Engineer: The target is Polymerase nucleotidyl transferase domain-containing protein, from Bacteroidales: MINNQILNAIRDKVSQIVPKGATVILFGSRARGDAREDSDWDVLILLDKDHITSQDIDDYSYPLCELGWDYNQCINTILYTKRDWESSIISPFRENVTEDGIKLLG

The starting nanobody, numbered sequentially like the target, is: EVQLLESGGGEVQPGGSLRLSCAASGFTHKTEWKSWYRQAPGKQREWVSVINEDGTKKYAESVKGRFTISRDNAKNTLYLQMSSLRAEDTAVYYCVRVEYEEGGGFLIFLFYWGQGTLVTVKP

A model of the two together, with the target as the first chain:
């Protein structure tokens, strides 16, 4: 049974902290439904801005990591700009997100 | 390559103390958080403590006042000083690093796990 409690908590948190125009996608084993009990949560955040900065770590990655501590989970974050994501070279990572990702916001 | 090696586990009486160490090697990314998790037999993993790059420390409520996280950056070593140990502290303790890599247009946060060291608090 997928842990809906933590998924809802992630959805709520990203709704509170990411700006309008952002897209948030769950990917990896938690999105596919083949996760183990100790699997990480993999979250992609696409920001509508020119450059990713260290302030974005403080604004978005840290609050999700802290949420993970409350649930005894590890939440990995990947930050991209929308422009860089759209122009990125097709890769196994990009293909996996496209095939398996679940949009949480945006 | 990348390794986290815990040590210092063992058997201890209730009320006793232990100091865990975690030696790191092979890391080439910027480290954001160094942390301890634990897992009792048949239980889910539980976050215990974290120390940030700037030295800020946080603890799970169940260990506040009893455990102290610290680090020695010159030795690339993380420590957990445990005191007033209780039976419920019996677990395998894992050293965990959260790192990020800056690339052209992206940042990636990843968790790296050690092999664990067993702490047993005997009745």
């Amino acid at each position: 049974m997928i842990n809906n409690q933590i998924l809802n908590a992630i959805r709520d948190k990203v709704s509170q902290i990411v700006p309008k125009g952002a897209t948030v996608i769950l990917f990896g084993s938690r999105a596919r439904g083949d996760a183990r009990e100790d699997s990480d949560w993999d979250v992609l955040i696409l920001l509508d801005k020119d450059h990713i900065t260290s302030q974005d770590i403080d604004d978005y990655s840290y609050p999700l990591c802290e949420l993970g501590w409350d649930y005894n989970q590890c939440i990995n974050t990947i930050l991209y700009t929308k422009r860089d994501w759209e122009s990125s070279i097709i890769s196994p990572f990009r293909e996996n997100v496209t095939e398996d990702g679940i949009k949480l916001l945006g | 390559e990348v390794q986290l090696l815990e040590s210092g586990g063992g058997e201890v009486q209730p009320g006793g103390s232990l100091r865990l160490s975690c030696a790191a090697s092979g890391f080439t990314h910027k480290t954001e958080w160094k942390s301890w998790y634990r897992q009792a037999p048949g239980k889910q993993r539980e976050w215990v403590s974290v120390i940030n790059e700037d030295g800020t420390k946080k603890y799970a409520e169940s260990v506040k006042g009893r455990f102290t996280i610290s680090r020695d950056n010159a030795k690339n070593t993380l420590y957990l000083q445990m005191s007033s140990l209780r039976a419920e502290d019996t677990a395998v303790y894992y050293c965990v690093r959260v790192e990020y890599e800056e690339g052209g247009g992206f940042l990636i946060f990843l968790f790296y796990w050690g092999q664990g060291t067993l702490v047993t608090v005997k009745p």

Analyst: Every structure and binding outcome here is computed, not measured.

Engineer: Is the F106Y/L107F mutant a poorer binder than the starting design, our reference?

Analyst: No, it is predicted to be about equivalent, so the reference stays. In CDR3, Tyr106 lies against target Tyr80 as phenylalanine does. Phe107 keeps leucine's contacts with target Ile52, Ile57 and Leu79, including the backbone hydrogen bond to Leu79.

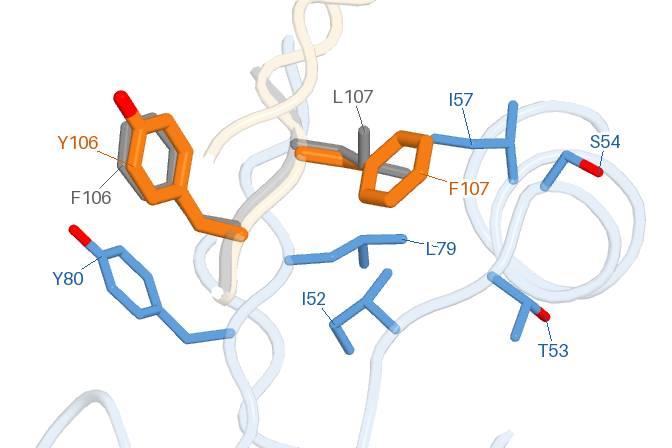
F106Y/L107F, with old side chains gray, new ones orange, and target residues, including Ile52, Ile57, Leu79 and Tyr80, blue. Only one of the repeated predictions is pictured each time, with dashes for its possible hydrogen bonds; the discussion ignores those that don't recur across predictions.

Engineer: If V50I/L110F is made, does binding suffer?

Analyst: Yes, predicted binding suffers. Val50 in CDR2 rests on target Trp69, while Leu110 in CDR3 only grazes target Asn76. Both replacements add bulk, so crowding is possible, but the mutant has no reliable modelled position to confirm it.

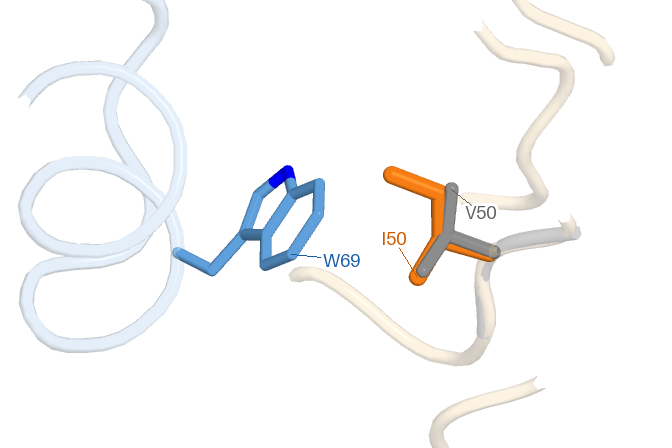
V50I beside target Trp69, with the mutant laid onto the reference's pose.

Engineer: Should I expect I108V/F109P to leave binding intact, or change it?

Analyst: Expect a large change for the better, making this the reference. In CDR3, Val108 retains little of isoleucine's contact with target Ile78. Pro109 still touches target Thr77 but, lacking an amide hydrogen, loses the backbone bond to it, along with phenylalanine's contacts to target Ile57 and Ser61. Elsewhere, binder Tyr37 gains a hydrogen bond to target Trp69, and binder Lys58 a salt bridge to target Asp70. The local losses don't explain the gain; proline may stiffen the loop favorably, though neither replacement is isolated.

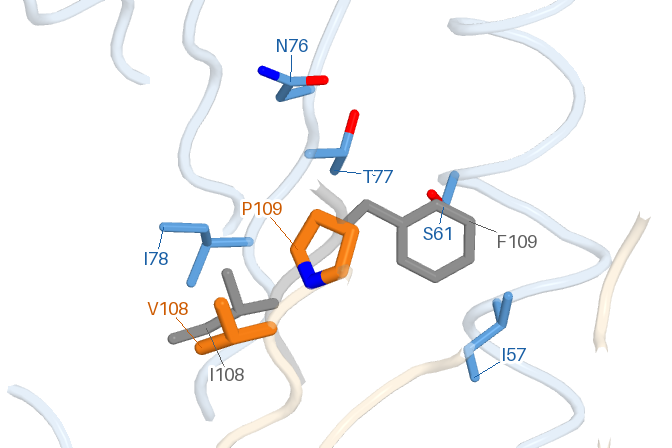
I108V/F109P near target Ile57, Ser61, Thr77 and Ile78.

Engineer: Could K58R/L107I cost the binder some of its grip?

Analyst: Yes, the modelled grip loosens. Arg58 in CDR2 preserves lysine's salt bridges to target Glu66 and Asp70. Binder Ile107 keeps its backbone bond to target Leu79 but stops packing against it, and binder Tyr100 loses hydrogen bonds to target Ser61 and Thr77. A shift in CDR3 may be responsible.

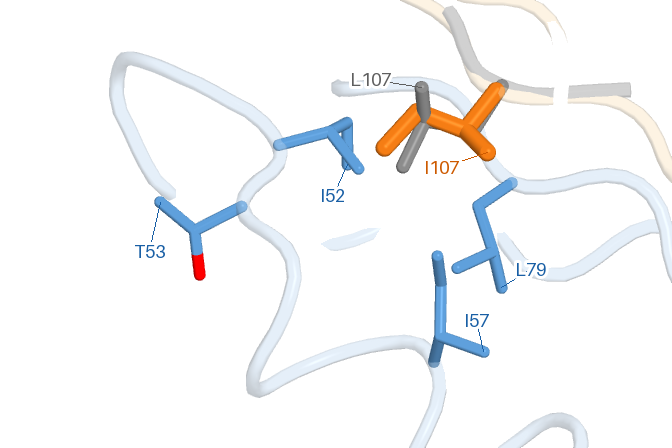
L107I among target Ile52, Ile57 and Leu79.

Engineer: Explain briefly how W33Y/L107I changes binding.

Analyst: It severely erodes predicted binding. Trp33 in CDR1 spreads its broad ring across target Tyr62, Cys65 and Trp69, and tyrosine offers less surface. Binder Leu107's hydrophobic contacts are also at stake, and without a dependable pose the two effects stay entangled.

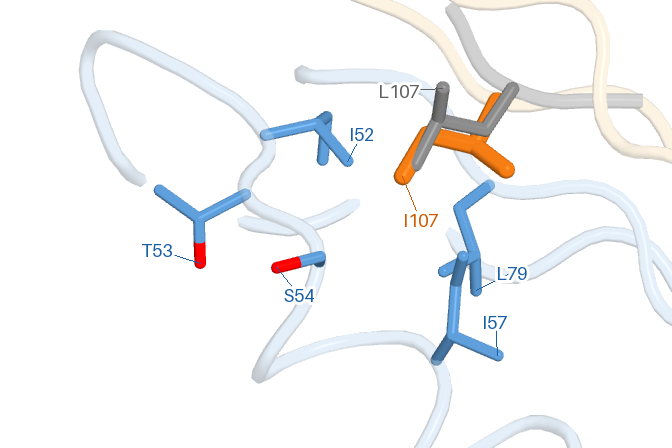
L107I near target Ile52, Ser54, Ile57 and Leu79.

Engineer: Does Y100I/L107F make this a weaker binder?

Analyst: Yes, far weaker by prediction, with no trustworthy placement. Tyr100 in CDR3 lies against target Ile57 and hydrogen-bonds to target Ser61 and the Thr77 backbone. Isoleucine has neither ring nor hydroxyl. Since the first mutant tolerates L107F, Y100I is the likelier cause.

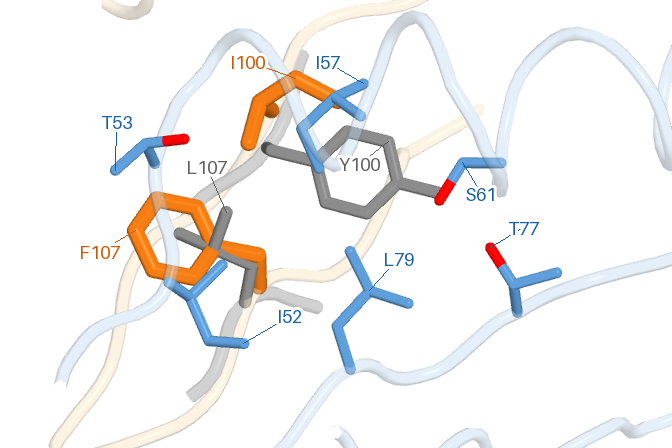
Y100I/L107F with target Ile52, Ile57, Ser61, Thr77 and Leu79.

Engineer: Is the N52P/F106G mutant a poorer binder than the reference?

Analyst: No, it is predicted to be better, and becomes the reference. Pro52 in CDR2 meets target Tyr62 as asparagine does. Binder Gly106 gives up the ring contact with target Tyr80, but the backbones of binder Gly103 and Gly104 now hydrogen-bond to that tyrosine. Glycine may let CDR3 settle closer, or proline may steady CDR2.

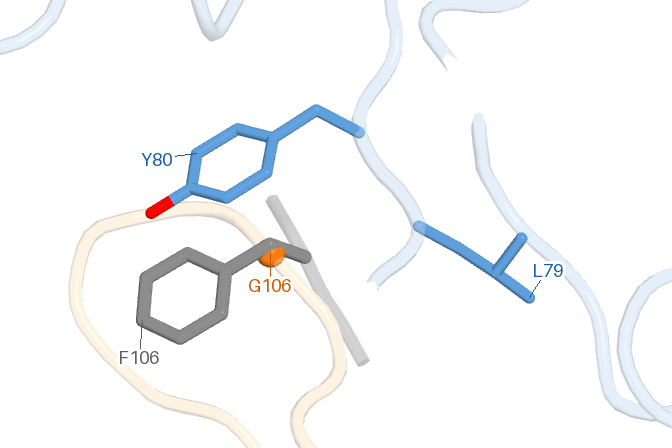
F106G beside target Leu79 and Tyr80.

Engineer: If W33Y/V98L is made, does binding suffer?

Analyst: Yes, computed binding suffers greatly. Binder Tyr33 still reaches target Tyr62, Cys65 and Trp69, and Leu98 in CDR3 brushes that cysteine, where valine makes no steady contact. Binder Lys30 and Tyr37 lose their hydrogen bonds to target Ser54 and Trp69, respectively, suggesting a poorer overall fit.

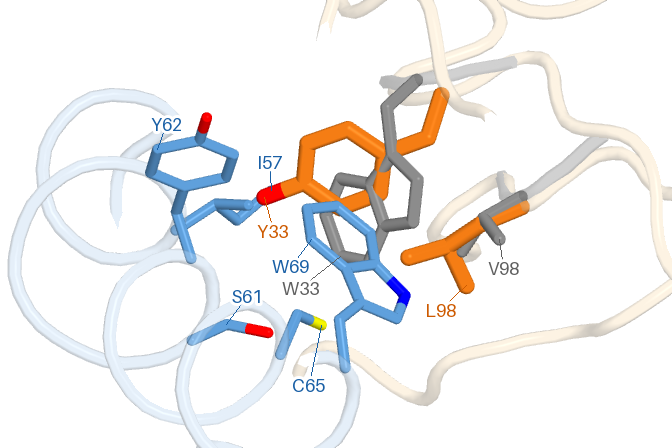
W33Y/V98L facing target Tyr62, Cys65 and Trp69.

Engineer: Should I expect W33Y/K58R to leave binding intact, or change it?

Analyst: Expect a large change for the worse. Binder Tyr33 keeps target Tyr62 and Cys65 but misses Trp69. Binder Arg58 holds the salt bridge to target Glu66 without lysine's packing. The smaller ring at 33 increasingly looks inadequate for this patch.

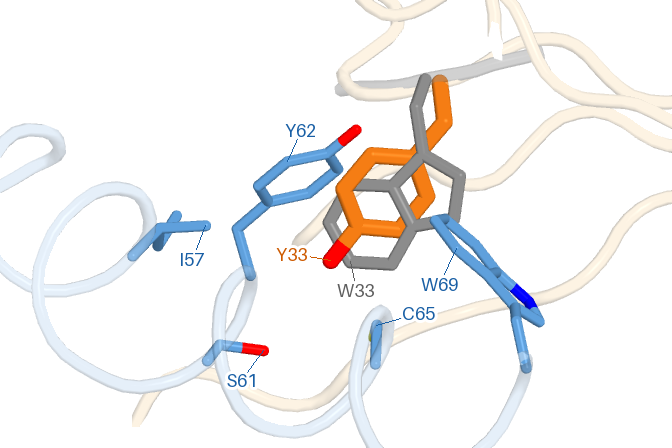
W33Y opposite target Tyr62, Cys65 and Trp69.

Engineer: Could W33Y/G105L cost the binder some grip?

Analyst: Yes, the predicted grip loosens sharply, and no convincing pose emerges. Gly105 in CDR3 only skims target Tyr80 and Asp84. Leucine could restrict that loop, but losing binder Trp33 is the recurring suspect.

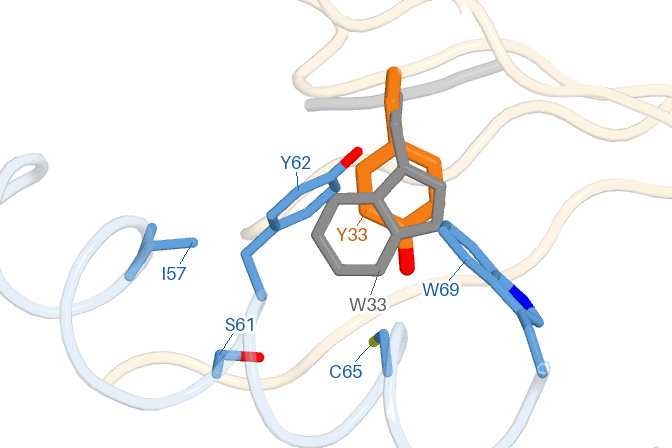
W33Y with target Ser61, Tyr62, Cys65 and Trp69.

Engineer: How does W33Y/Y100F change binding?

Analyst: It erodes computed binding heavily. Besides shrinking the ring at binder position 33, it removes the hydroxyl that binder Tyr100 can offer target Ser61 and Thr77. The mutant's placement is too uncertain to show which matters.

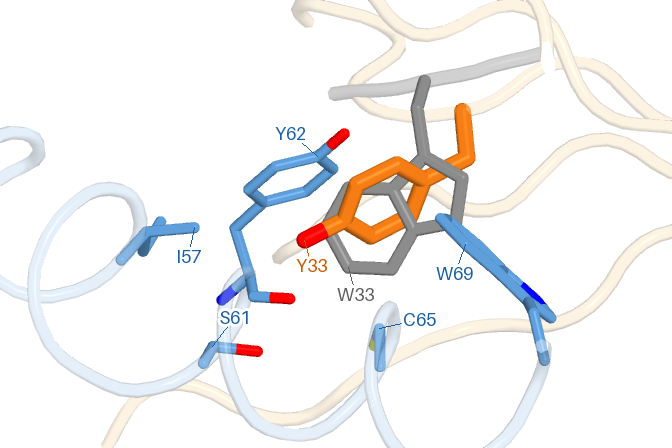
W33Y near target Ile57, Tyr62, Cys65 and Trp69.

Engineer: Does Y100F/L107V make this a weaker binder?

Analyst: No, predicted binding is about unchanged, and the reference stays. Binder Phe100 loses both hydrogen bonds yet still lies against target Ile57 and Ser61. Binder Val107 retains target Ile52, Ile57 and the Leu79 backbone bond. The ring at 100 apparently matters more than its hydroxyl, which points to W33Y in the previous mutant.

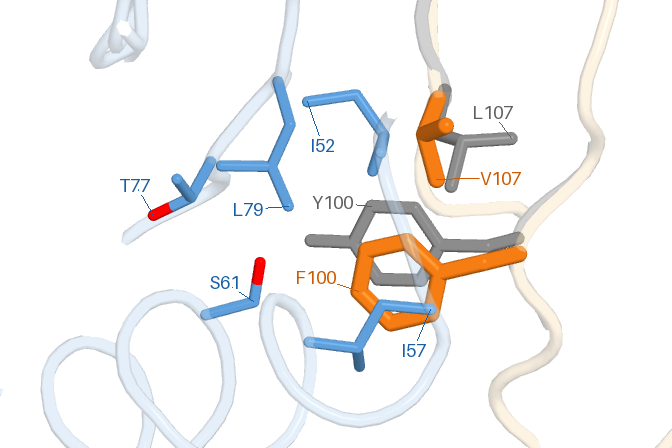
Y100F/L107V among target Ile52, Ile57, Ser61 and Leu79.

Engineer: Is the E32S/G106Q mutant a poorer binder than the reference?

Analyst: Yes, it is modelled as poorer. Ser32 in CDR1 removes a negative charge near target Asp58, but also most of glutamate's contact with target Ile57. Binder Gln106 adds packing and a hydrogen bond to target Tyr80, while binder Tyr100 loses its packing on target Ser61 and its bond to Thr77. The losses seem to outweigh these attractive gains.

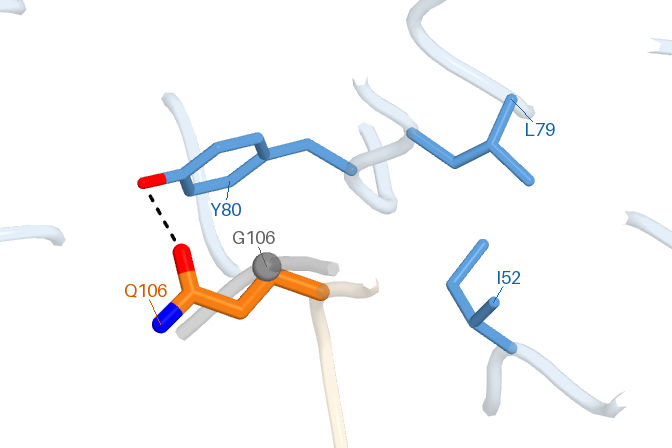
G106Q near target Ile52, Leu79 and Tyr80.

Engineer: If V50W/G106S is made, does binding suffer?

Analyst: Yes, predicted binding suffers badly, leaving no credible pose. Tryptophan probably overfills the space where binder Val50 meets target Trp69. Serine also reduces flexibility at binder position 106, beside target Leu79 and Tyr80, and may contribute.

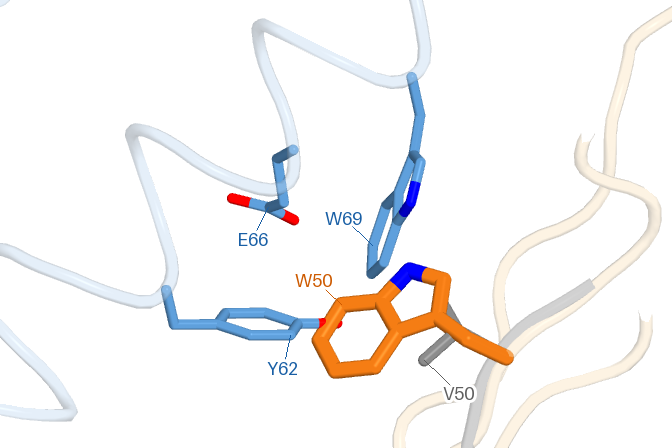
V50W near target Tyr62, Glu66 and Trp69, with the mutant laid onto the reference's pose.

Engineer: Should I expect Y100E/G105S to leave binding intact, or change it?

Analyst: Expect it to get much worse. Glutamate swaps binder Tyr100's ring for a charge beside hydrophobic target Ile57, plausibly a greater cost than serine at the lightly engaged binder position 105. No reliable structure backs that inference.

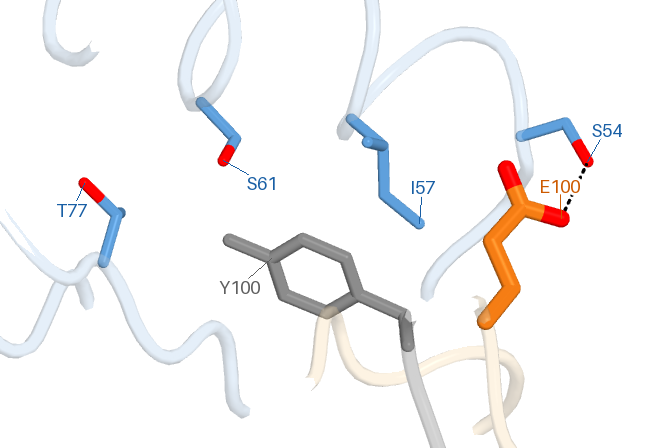
Y100E with target Ser54, Ile57, Ser61 and Thr77.

Engineer: Could V50K/G105Y cost the binder some grip?

Analyst: Yes, the computed grip loosens drastically, and the pose is unresolved. Lysine puts a long, charged chain where binder Val50 nestles against target Trp69, while tyrosine adds bulk where binder Gly105 passes target Tyr80. Either could disrupt the fit.

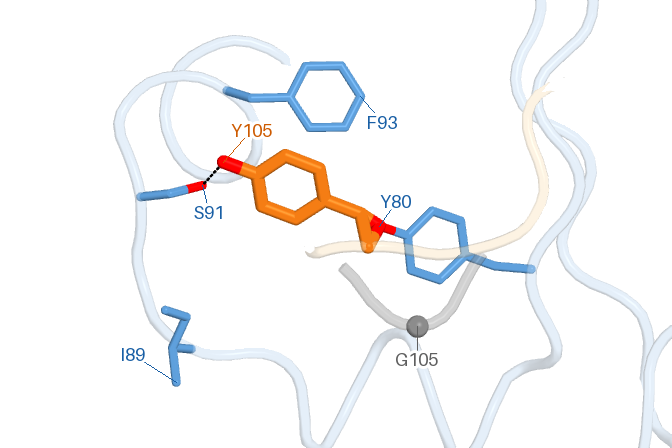
G105Y near target Tyr80, Ile89, Ser91 and Phe93.

Engineer: Explain briefly how L107F/V108S changes binding.

Analyst: It boosts predicted binding, and this becomes the reference. Binder Phe107 keeps target Ile52 and the Leu79 backbone bond but loses Ile57. Binder Ser108 only grazes target Ile78, which valine packs against. These thinner contacts don't explain the improvement, and neither replacement can take sole credit.

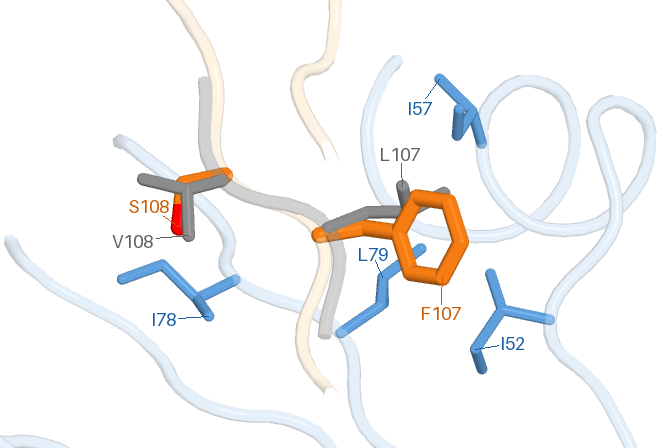
L107F/V108S beside target Ile52, Ile57, Ile78 and Leu79.

Engineer: Does W33D/F111S make this a weaker binder?

Analyst: Yes, it is predicted to be far weaker, with no dependable placement. Aspartate replaces binder Trp33's ring with a small charged group facing target Tyr62, Cys65 and Trp69. Serine removes the ring that Phe111 in CDR3 sets against target Asn76. Both probably sacrifice buried surface.

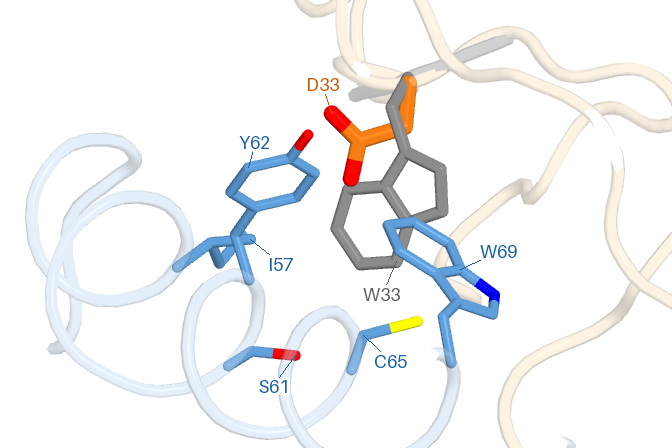
W33D facing target Tyr62, Cys65 and Trp69, with the mutant laid onto the reference's pose.

Engineer: Is the E32D/Y100R mutant a poorer binder than the reference?

Analyst: Yes, far poorer by prediction, and its pose is uncertain. Binder Asp32 keeps the negative charge near target Asp58, with less reach toward target Ile57. Arginine, like isoleucine and glutamate, lacks the aromatic ring that binder position 100 seems to need.

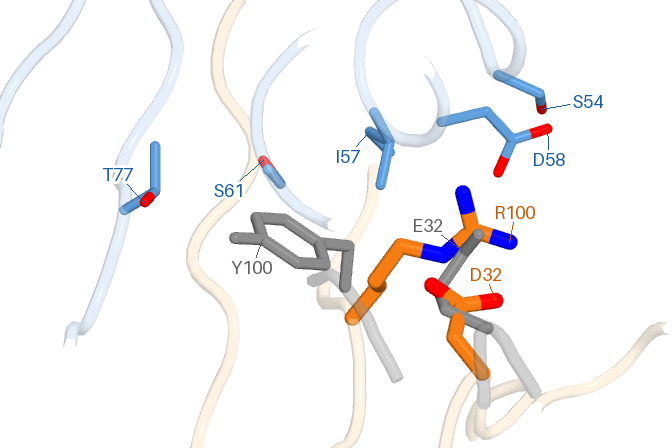
E32D/Y100R near target Ile57, Asp58, Ser61 and Thr77.

Engineer: Which design is best overall?

Analyst: The one carrying N52P/F106G/L107F/I108S/F109P, with position 108 changed by way of valine. It is predicted to bind far better than the start, with a confidently modelled interface: EVQLLESGGGEVQPGGSLRLSCAASGFTHKTEWKSWYRQAPGKQREWVSVIPEDGTKKYAESVKGRFTISRDNAKNTLYLQMSSLRAEDTAVYYCVRVEYEEGGGGFSPLFYWGQGTLVTVKP

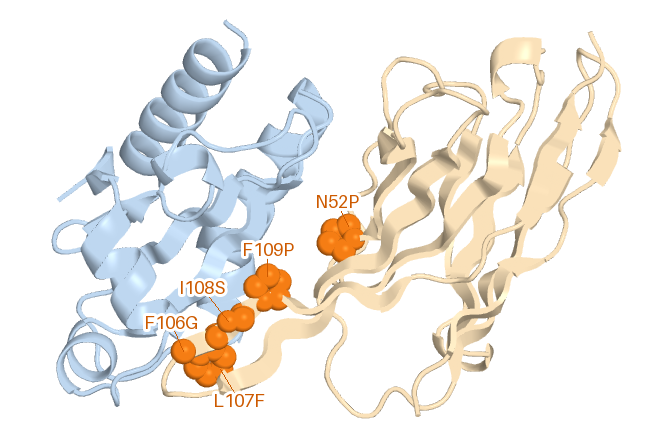
The final complex, with the target pale blue, the binder pale orange, and side chains that differ from the start as orange spheres.

Engineer: What does this target want from a binder?

Analyst: The predictions favor hydrophobic cover for the target's helical face: binder Trp33 across target Tyr62, Cys65 and Trp69, compact binder Val50 against that same tryptophan, and an aromatic ring at binder position 100 against target Ile57 and Ser61. Binder Lys58 supplies a positive charge near target Glu66 and Asp70. Framework Tyr37 and Trp47 also engage target Trp69, though no mutant varies them.

Along the target's strand, they favor a hydrophobic binder residue at 107 whose backbone pairs with target Leu79. They also favor binder Pro52, Gly106, Ser108 and Pro109, each supported only as part of a pair of replacements.

They disfavor shrinking binder Trp33, enlarging or charging Val50, and removing the ring at 100, although these too always come with a second replacement. Extra hydrogen bonds alone are no assurance of better predicted binding.